Engineer: The target is a zinc-binding dehydrogenase from Actinomycetes: MLAGPYEAFPVDPRLPEPYFAINQGVTAHHGMVDIARVREGDVVFVSGAAGGVGSLAGQVAKALGASRVIGSAGSAAKCIYLTEVLGYDAAINYRDGRVLADLREAAPEGVDVVFDTVGGEQFEAAVQAAAPGARLALCGALSGQLDDGPGAHPRLDVMTAIAKDLVILPFTTMHTPEQLQAWNSAYGSWLAEGALIYPHTLVSGGLQAAPVVLDELLAGTHRGNVLVQVAT

The starting minibinder is: SERRRRRAARLRELLEALADAEREGAEGRRERRRRRGDEPPRDAYVRLQFDGDLPPALDFITSDPEDRELLARPLAEAAQ

Here is the predicted structure of the unmutated complex.
């Protein structure tokens, strides 16, 4: 159990509210721009698409000109959220156990970019559904972090990777000031244009009001970052 | 699961402790703001993180360095 460290965030008066600065978008932006190098027309798959990084990553890909953005999530409600709110073109419920089949249906010509926050079976499915020359940006492996089972270390089908000339690109989430500045600039522009939304849940009234949202947080039904404003 | 329930109960305990710490620090924050002339808007937040597979986490995030100093110790003590 951790009470996390505290962070400073800049005050940017051009953001709709100061708390819009509290986001994981630098990882999404750096991963899509610098690592995966998303291009106009790319078909993009984002695993864990309703999470803190994923909920911005799919929108970033779309804003960069991806022709189709496909996301995975762990419930029917989250899949609707991906398509109805976050602008995903298709959503895959990975608990249905048909990730590869669903991914092939959603991307019949293959996936050009994979942004993987989960790992495990979804990484393996993404390799099989990848188009020739696909770039697979590896940001996380959440599915295996607490278990030593088969999902802890997904297998790479080496012959498929060779045959497709896949590019597998793991990257660290320790971001430079230049990466943060690039994200903040793009984020401000995309917010102003309506090309991106900031998913969040704000609780006003101080920490005494936090139990109001606690059930949603514990159930995973909340949207975006859950922020409790400290009262005066 | 039992692990998830235990972690949820611990998050509730931590939130209650942090709420108590916030109340104890609020007078100092108000006094500092009076010295500055106006009652400024709140720019401090606690971000709640819960993934049933990982220990729960709380992050205190502020745009005001003095709020950071005033709240950091009570938050660290509440986490103990």
């Amino acid at each position: 159990m951790l009470a996390g460290p505290y962070e400073a965030f800049p005050v940017d008066p051009r953001l709709p509210e100061p708390y819009f600065a509290i986001n994981q978008g630098v990882t999404a932006h750096h991963g899509m721009v610098d690592i995966a190098r998303v291009r106009e027309g790319d078909v993009v798959f984002v695993s864990g698409a309703a999470g803190g990084v994923g909920s911005l990553a799919g929108q970033v890909a779309k804003a960069l000109g991806a022709s189709r953005v496909i996301g995975s999530a762990g419930s029917a409600a989250k899949c609707i959220y991906l398509t109805e709110v976050l602008g995903y073109d298709a959503a895959i419920n990975y608990r249905d156990g048909r990730v590869l089949a669903d991914l092939r249906e959603a991307a019949p010509e293959g996936v050009d970019v994979v942004f993987d926050t989960v790992g495990g079976e979804q990484f393996e499915a993404a390799v099989q559904a990848a188009a020739p020359g696909a770039r697979l940006a590896l940001c996380g492996a959440l599915s295996g972090q607490l278990d030593d089972g088969p999902g802890a270390h997904p297998r790479l089908d080496v012959m498929t990777a060779i045959a497709k000339d896949l590019v597998i690109l793991p990257f660290t989430t320790m971001h430079t000031p230049e990466q943060l500045q690039a994200w903040n600039s793009a984020y401000g522009s995309w917010l102003a244009e309506g090309a991106l939304i900031y998913p969040h849940t704000l609780v006003s009234g101080g920490l005494q009001a936090a139990p109001v949202v606690l059930d949603e947080l514990l159930a995973g039904t909340h949207r975006g970052n859950v922020l409790v404003q400290v009262a005066t | 699961s039992e692990r998830r329930r235990r972690r949820a109960a611990r998050l509730r305990e931590l939130l209650e402790a942090l709420a108590d710490a916030e109340r104890e620090g609020a007078e100092g924050r108000r006094e500092r703001r009076r010295r500055r002339g106006d009652e400024p808007p709140r720019d401090a937040y606690v971000r709640l993180q819960f993934d049933g597979d990982l220990p729960p986490a709380l992050d205190f995030i502020t745009s005001d360095p003095e709020d950071r100093e005033l709240l950091a110790r009570p938050l660290a003590e509440a986490a103990q």

Analyst: All structures and binding effects here are computed predictions, not experimental measurements.

Engineer: What happens if binder Leu18 changes to Tyr and Ala44 to Gln?

Analyst: The pair is expected to hurt, so the starting design stays as the template. Leu18, in helix 1, only grazes target Leu207. Ala44, in strand 1, rests against target Val230 and shares a backbone hydrogen bond with it. The mutant cannot be placed reliably on the target. Larger side chains may crowd the interface, but either change could be responsible.

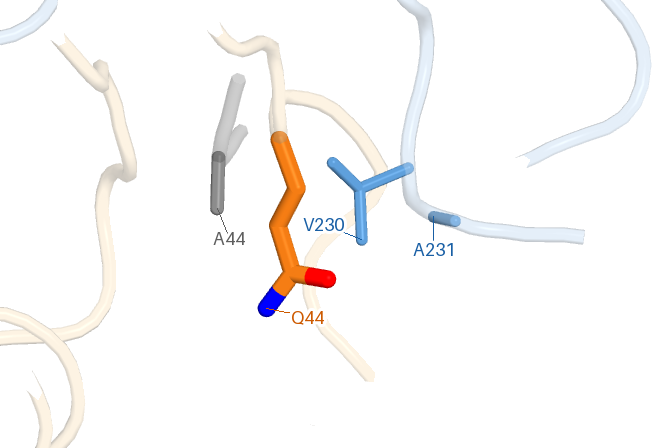
Binder Ala44 to Gln, with the old side chain gray, the new one orange, and target Val230 and Ala231 blue. Only one of the repeated predictions is pictured each time, with dashes for its possible hydrogen bonds; the description keeps to bonds found in a majority of the models.

Engineer: How about Asp53 to Val with Ile61 to Lys?

Analyst: That is also expected to hurt. Loop residue Asp53 hardly meets target Leu146, whereas Ile61, in strand 2, lies against target Glu7, Phe9 and Ile22. The new contacts are uncertain, but a charged lysine may suit that partly nonpolar patch poorly, despite the nearby glutamate.

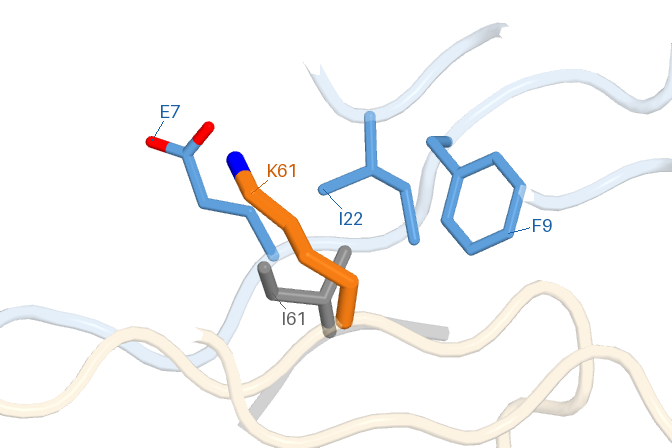
Binder Ile61 to Lys beside target Glu7, Phe9 and Ile22.

Engineer: And Arg12 to Phe with Ala79 to Val?

Analyst: These changes are expected to hurt. In the template, Arg12 in helix 1 contacts target Leu214, and Ala79 in helix 2 contacts target Ala3. Both partners are nonpolar, yet the more hydrophobic mutant has no dependable placement. The contacts do not explain why.

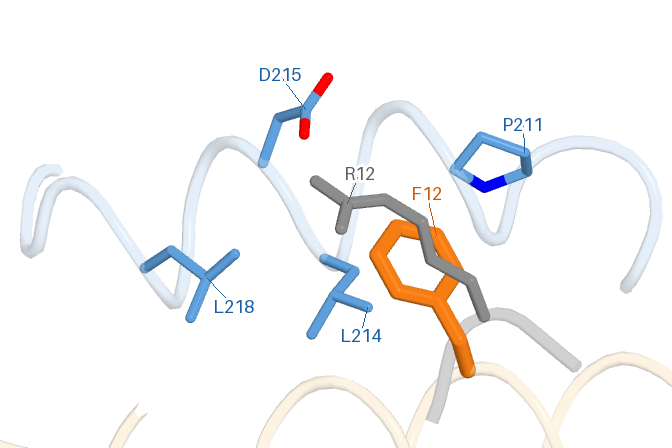
Binder Arg12 to Phe near target Pro211, Leu214, Asp215 and Leu218.

Engineer: What about Arg10 to Trp and Leu48 to Val?

Analyst: They are expected to hurt. Arg10, in helix 1, leans on target Met1. Leu48, in strand 1, nestles among target Leu217, Val226 and Val228, with a backbone hydrogen bond to Val226. How the mutant sits is unclear. The shorter valine might underfill that hydrophobic site, though the bulky tryptophan could also contribute.

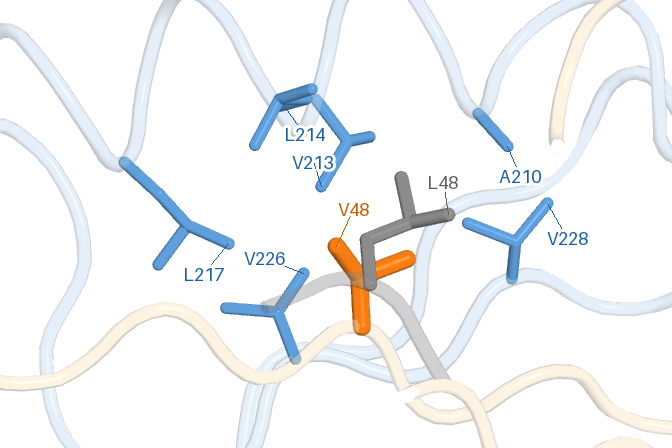
Binder Leu48 to Val among target Val213, Leu214, Leu217, Val226 and Val228.

Engineer: Suppose Arg23 changes to Gln and Leu71 to Ile.

Analyst: That combination is expected to hurt. Arg23, in helix 1, just brushes target Gln208, as Leu71, in helix 2, does target Val230. No trustworthy arrangement emerges for the mutant, and such faint original contacts offer little explanation.

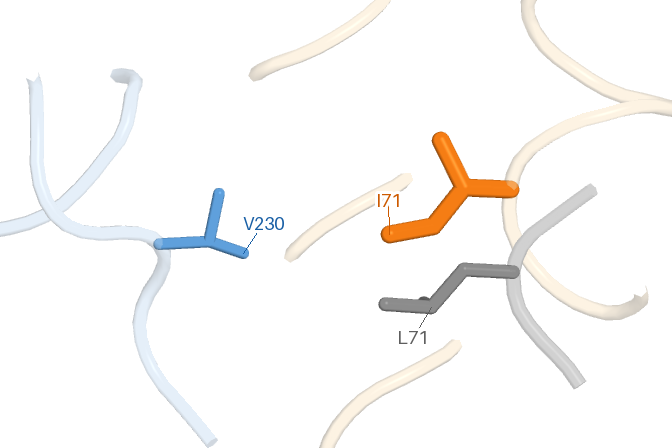
Binder Leu71 to Ile beside target Val230.

Engineer: What do Arg47 to Val and Leu48 to Asp do?

Analyst: They are expected to hurt badly. Arg47, in strand 1, forms a salt bridge with target Glu7 and lies against target Leu227, while Leu48 occupies the hydrophobic site. The mutant's position is unresolved, but valine cannot make a salt bridge, and burying aspartate among nonpolar side chains is probably costly.

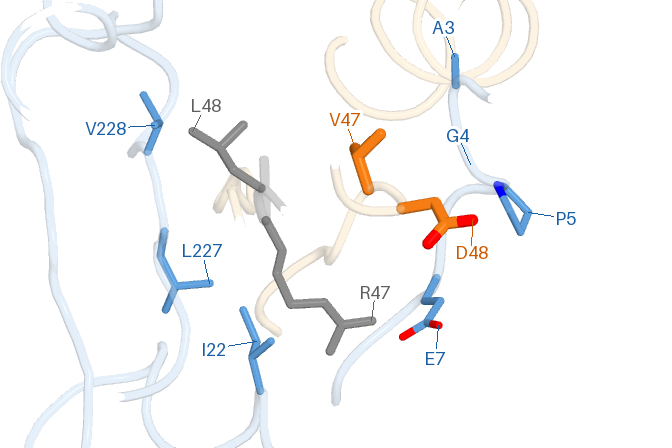
Binder Arg47 to Val and Leu48 to Asp, overlaid on the template's pose, with target Glu7, Ile22, Leu227 and Val228.

Engineer: And Ala44 to Leu together with Leu48 to Val?

Analyst: This pair is expected to hurt, and its contacts cannot be assigned with confidence. It adds bulk where alanine meets target Val230 and removes bulk where leucine meets target Leu217, Val226 and Val228. Both replacements are nonpolar, which suggests that size and shape matter along strand 1.

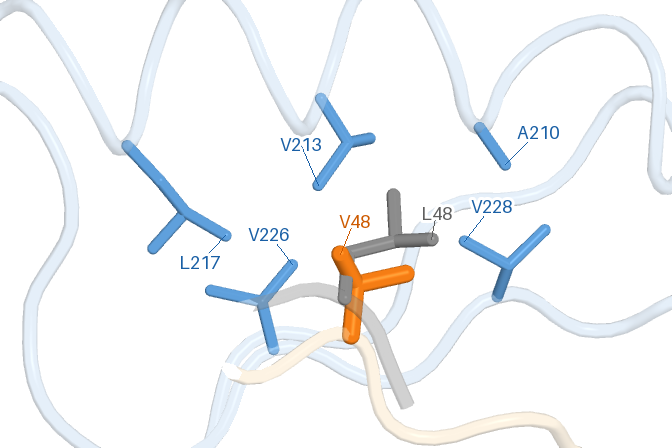
Binder Leu48 to Val near target Val213, Leu217, Val226 and Val228.

Engineer: How does Arg42 to Gln with Leu75 to Ala fare?

Analyst: It is expected to hurt. Loop residue Arg42 scarcely reaches target Thr232, and Leu75, in helix 2, only skims target Ala3. With those contacts so light and the mutant's placement doubtful, the cause remains open.

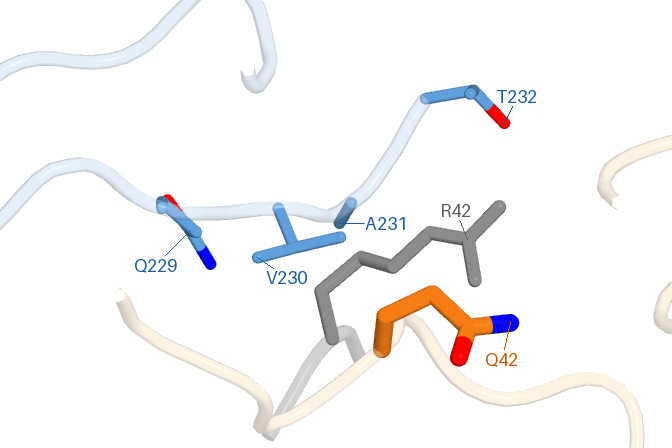
Binder Arg42 to Gln beside target Gln229, Val230, Ala231 and Thr232.

Engineer: What if Arg42 changes to Tyr and Ala44 to Gln?

Analyst: That is expected to hurt a great deal, with no reliable model of the complex. Of the original residues, Ala44 is the more engaged, through target Val230. Every mutant enlarging it has fared worse, suggesting limited room, although none changes it alone. The starting design is still the template.

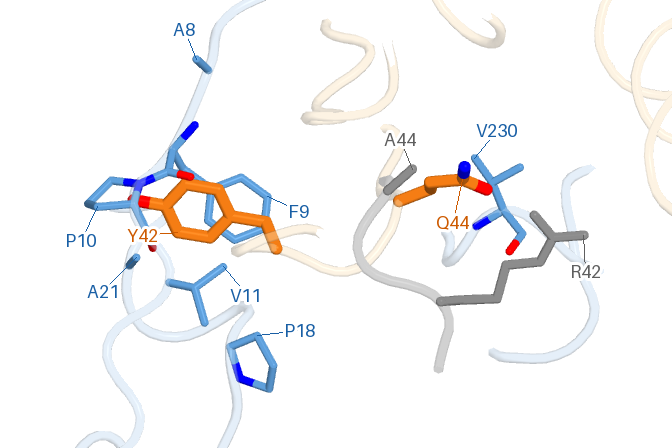
Binder Arg42 to Tyr and Ala44 to Gln, overlaid on the template's pose, with target Phe9, Pro18 and Val230.

Engineer: How about Phe50 to Met with Ala57 to Lys?

Analyst: These are expected to help, and both enter the template. In the loop after strand 1, Met50 keeps phenylalanine's contacts with target Leu217 and Leu218. Lys57, in strand 2, grazes target Leu2 as alanine does. Elsewhere, binder Leu48 trades its packing against target Leu217, Val226 and Val228 for Val213. Binder Leu15 gains target Pro211, and binder Gln49 hydrogen-bonds to target Gln24. Flexible methionine may let the interface resettle, but neither change can be credited separately.

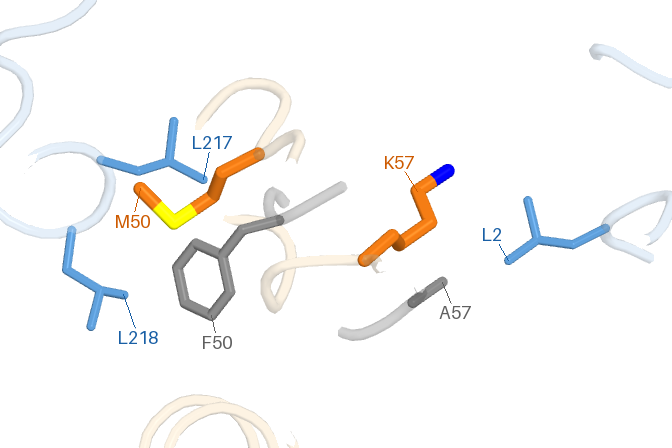
Binder Phe50 to Met and Ala57 to Lys near target Leu2, Leu217 and Leu218, with the old binder overlaid on the new pose.

Engineer: On that template, what about Leu54 to Met and Thr62 to Leu?

Analyst: These loop changes are expected to hurt. Position 54 moves from target Gln145 to Ser143 and Leu146. Position 62 swaps faint contacts with target Glu7, Ala8 and Phe9 for one with Tyr6. Binder Tyr45 and Ser63 both lose target Phe9, which may outweigh binder Ala19 and Leu71 gaining target Gln208 and Leu207, respectively.

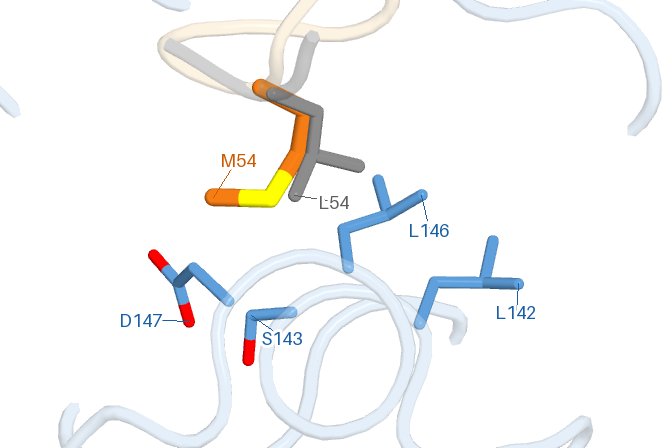
Binder Leu54 to Met near target Ser143 and Leu146, with the old binder overlaid on the new pose.

Engineer: And Glu16 to Ile with Asp51 to Tyr?

Analyst: They are expected to make little difference, so neither is kept. Position 16, in helix 1, skims target Pro211 either way. Loop position 51 goes from brushing target Gly52 to brushing Gln24 and Val53. Binder Leu48 gains target Leu214 while binder Gln49 loses its hydrogen bond, perhaps an even trade.

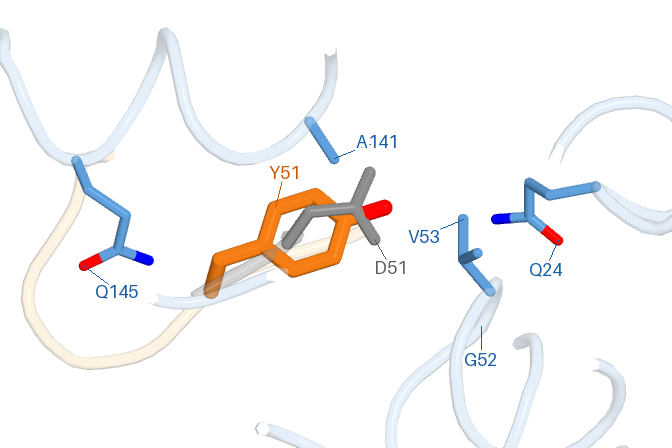
Binder Asp51 to Tyr beside target Gln24, Gly52 and Val53.

Engineer: What comes of Arg30 to Glu and Met50 to Arg?

Analyst: The pair is expected to hurt severely. Arg30, in helix 1, hardly reaches target Thr232, but Met50 sits against target Leu217 and Leu218. The mutant finds no convincing position. A charge facing those leucines is a plausible cause, though the charge reversal at position 30 may matter too.

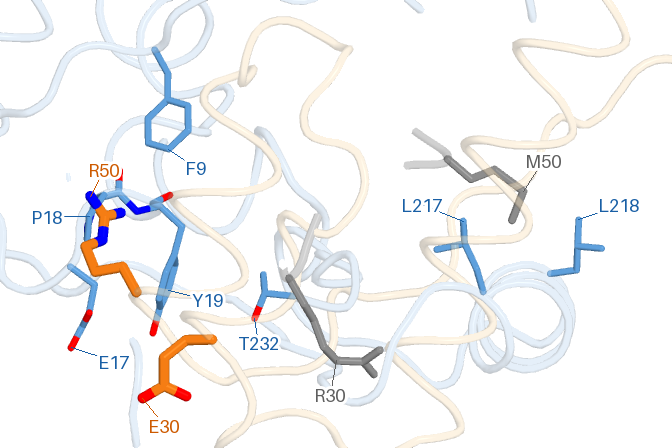
Binder Met50 to Arg and Arg30 to Glu, overlaid on the template's pose, with target Leu217, Leu218 and Thr232.

Engineer: Suppose Arg47 changes to Tyr and Leu54 to Asp.

Analyst: That is expected to hurt. Tyr47 retains arginine's contacts with target Ile22 and Leu227 and adds a hydrogen bond to target Asn225. Binder Asp51 also gains a salt bridge with target Lys78. However, Asp54 gives up leucine's contact with target Gln145 and only grazes Ala141 and Gly144, while binder Tyr45 and Ser63 lose target Phe9. The new polar bonds may not repay the lost packing.

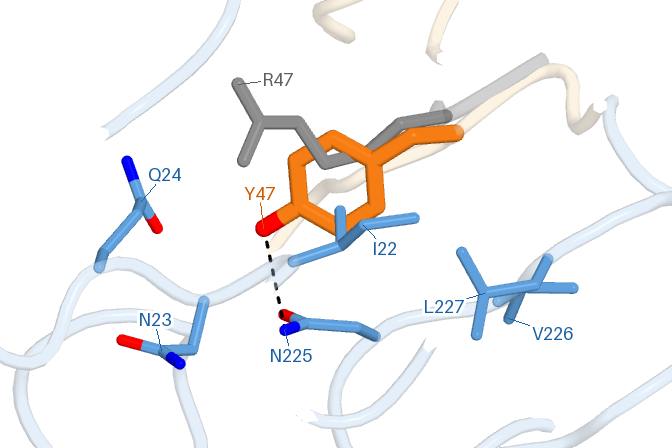
Binder Arg47 to Tyr beside target Ile22, Asn225 and Leu227.

Engineer: How about Ala44 to Leu with Phe60 to Leu?

Analyst: They are expected to hurt greatly, leaving the binder's placement uncertain. In the template, Phe60 in strand 2 only lightly meets target Pro5 and Val230, whereas Ala44 is held against Val230 by a backbone hydrogen bond. Crowding at position 44 again fits, without being proven.

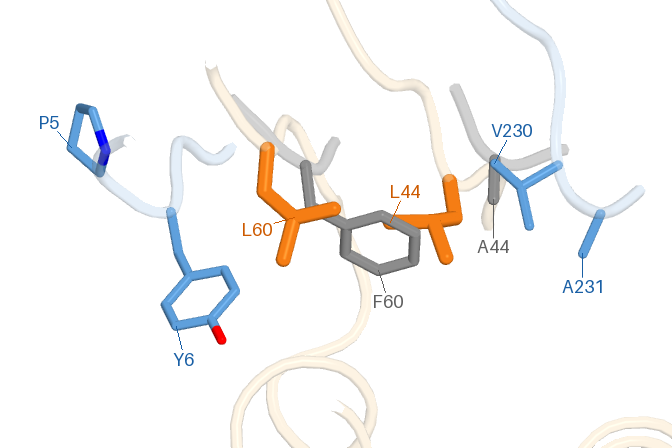
Binder Ala44 to Leu and Phe60 to Leu near target Pro5, Tyr6, Val230 and Ala231.

Engineer: And Met50 to Asp with Phe60 to Leu?

Analyst: This combination is expected to hurt. Asp50 still reaches target Leu217 but loses Leu218, and Leu60 merely skims target Gly4, Pro5 and Tyr6. Binder Ala8, Gln49 and Ser63 lose their respective contacts with target Leu218, Gln24 and Phe9. Taken with the arginine mutant, this suggests that the leucines disfavor either charge at position 50.

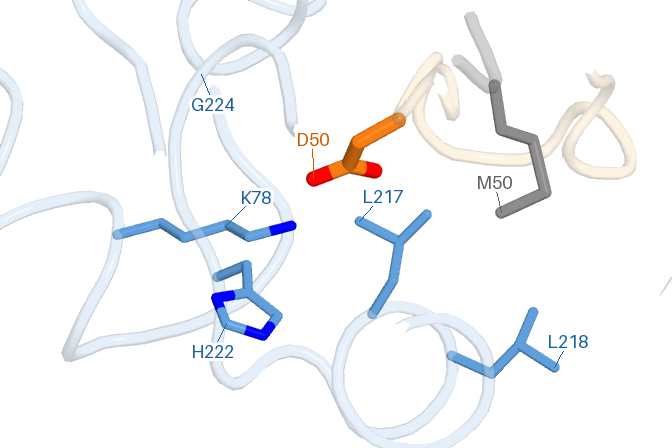
Binder Met50 to Asp near target Lys78, Leu217 and Leu218.

Engineer: What about Glu22 to Gln and Pro65 to Ala?

Analyst: Together they are expected to hurt. Glu22, in helix 1, hydrogen-bonds to the backbone of target Leu207 and Ala231. Gln22 stays against target Leu207 and Val230 but lacks those bonds. Position 65, in helix 2, has no consistent target contact either way. The carboxylate is probably the better partner for backbone NH groups, although removing proline could affect the binder's own shape.

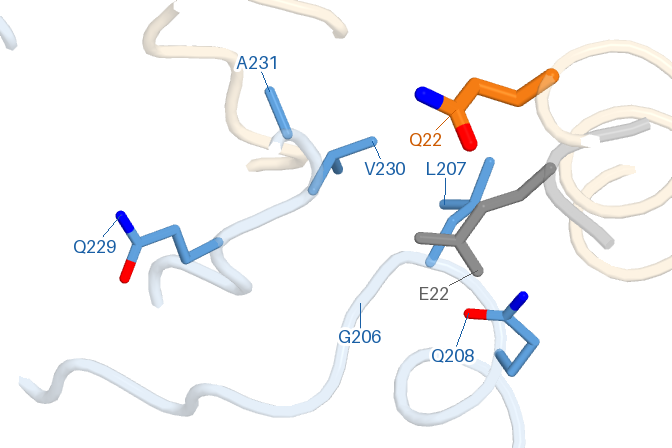
Binder Glu22 to Gln among target Gly206, Leu207, Val230 and Ala231.

Engineer: How do Leu71 to Phe and Leu75 to Phe fare?

Analyst: They are expected to help, and both are kept. Neither helix 2 leucine steadily contacts the target in the template. Phe71 now reaches target Val230, and Phe75 lies over target Ala3 and Gly4. Binder Phe60 also settles against Val230, while binder Ser63 loses target Phe9. The larger rings seem to bridge gaps that leucine leaves, though their separate contributions are unknown.

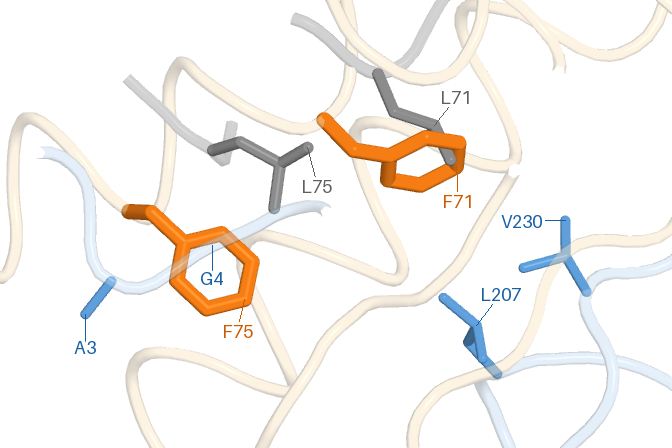
Binder Leu71 to Phe and Leu75 to Phe with target Ala3, Gly4, Leu207 and Val230.

Engineer: Which design is best overall?

Analyst: The one carrying Phe50 to Met, Ala57 to Lys, Leu71 to Phe and Leu75 to Phe. Together these are expected to help greatly relative to the start, and the predicted interface is moderately confident.

Its sequence is: SERRRRRAARLRELLEALADAEREGAEGRRERRRRRGDEPPRDAYVRLQMDGDLPPKLDFITSDPEDRELFARPFAEAAQ

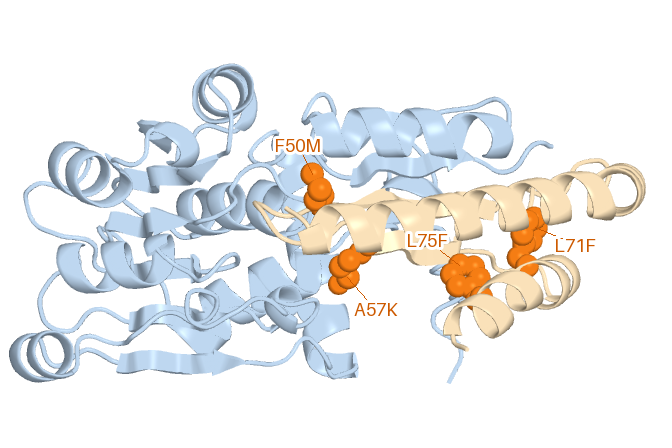
The whole final complex, with the target pale blue, the binder pale orange, and side chains that differ from the start as orange spheres.

Engineer: What does this target want from a binder?

Analyst: The predictions favor a strand whose positions 44, 46 and 48 pair with the backbone of target Val230, Val228 and Val226. Small alanine suits position 44, and leucine suits 48. Binder Tyr45 and Ile61 provide aromatic and aliphatic cover around target Ile22.

Nonpolar binder residues Ala8, Leu15, Ala19 and Met50 meet the target's exposed leucines at 207, 214, 217 and 218, while Phe71 and Phe75 bring helix 2 into contact. Polar support comes from binder Glu22 bonding to the target backbone, binder Gln49 bonding to target Gln24, and a salt bridge between binder Arg12 and target Asp215.

The predictions disfavor bulk at binder position 44, a shorter side chain at 48, charge at 48, 50 or 61, and loss of the carboxylate at 22. Because every mutant carries paired changes, these preferences remain inferences.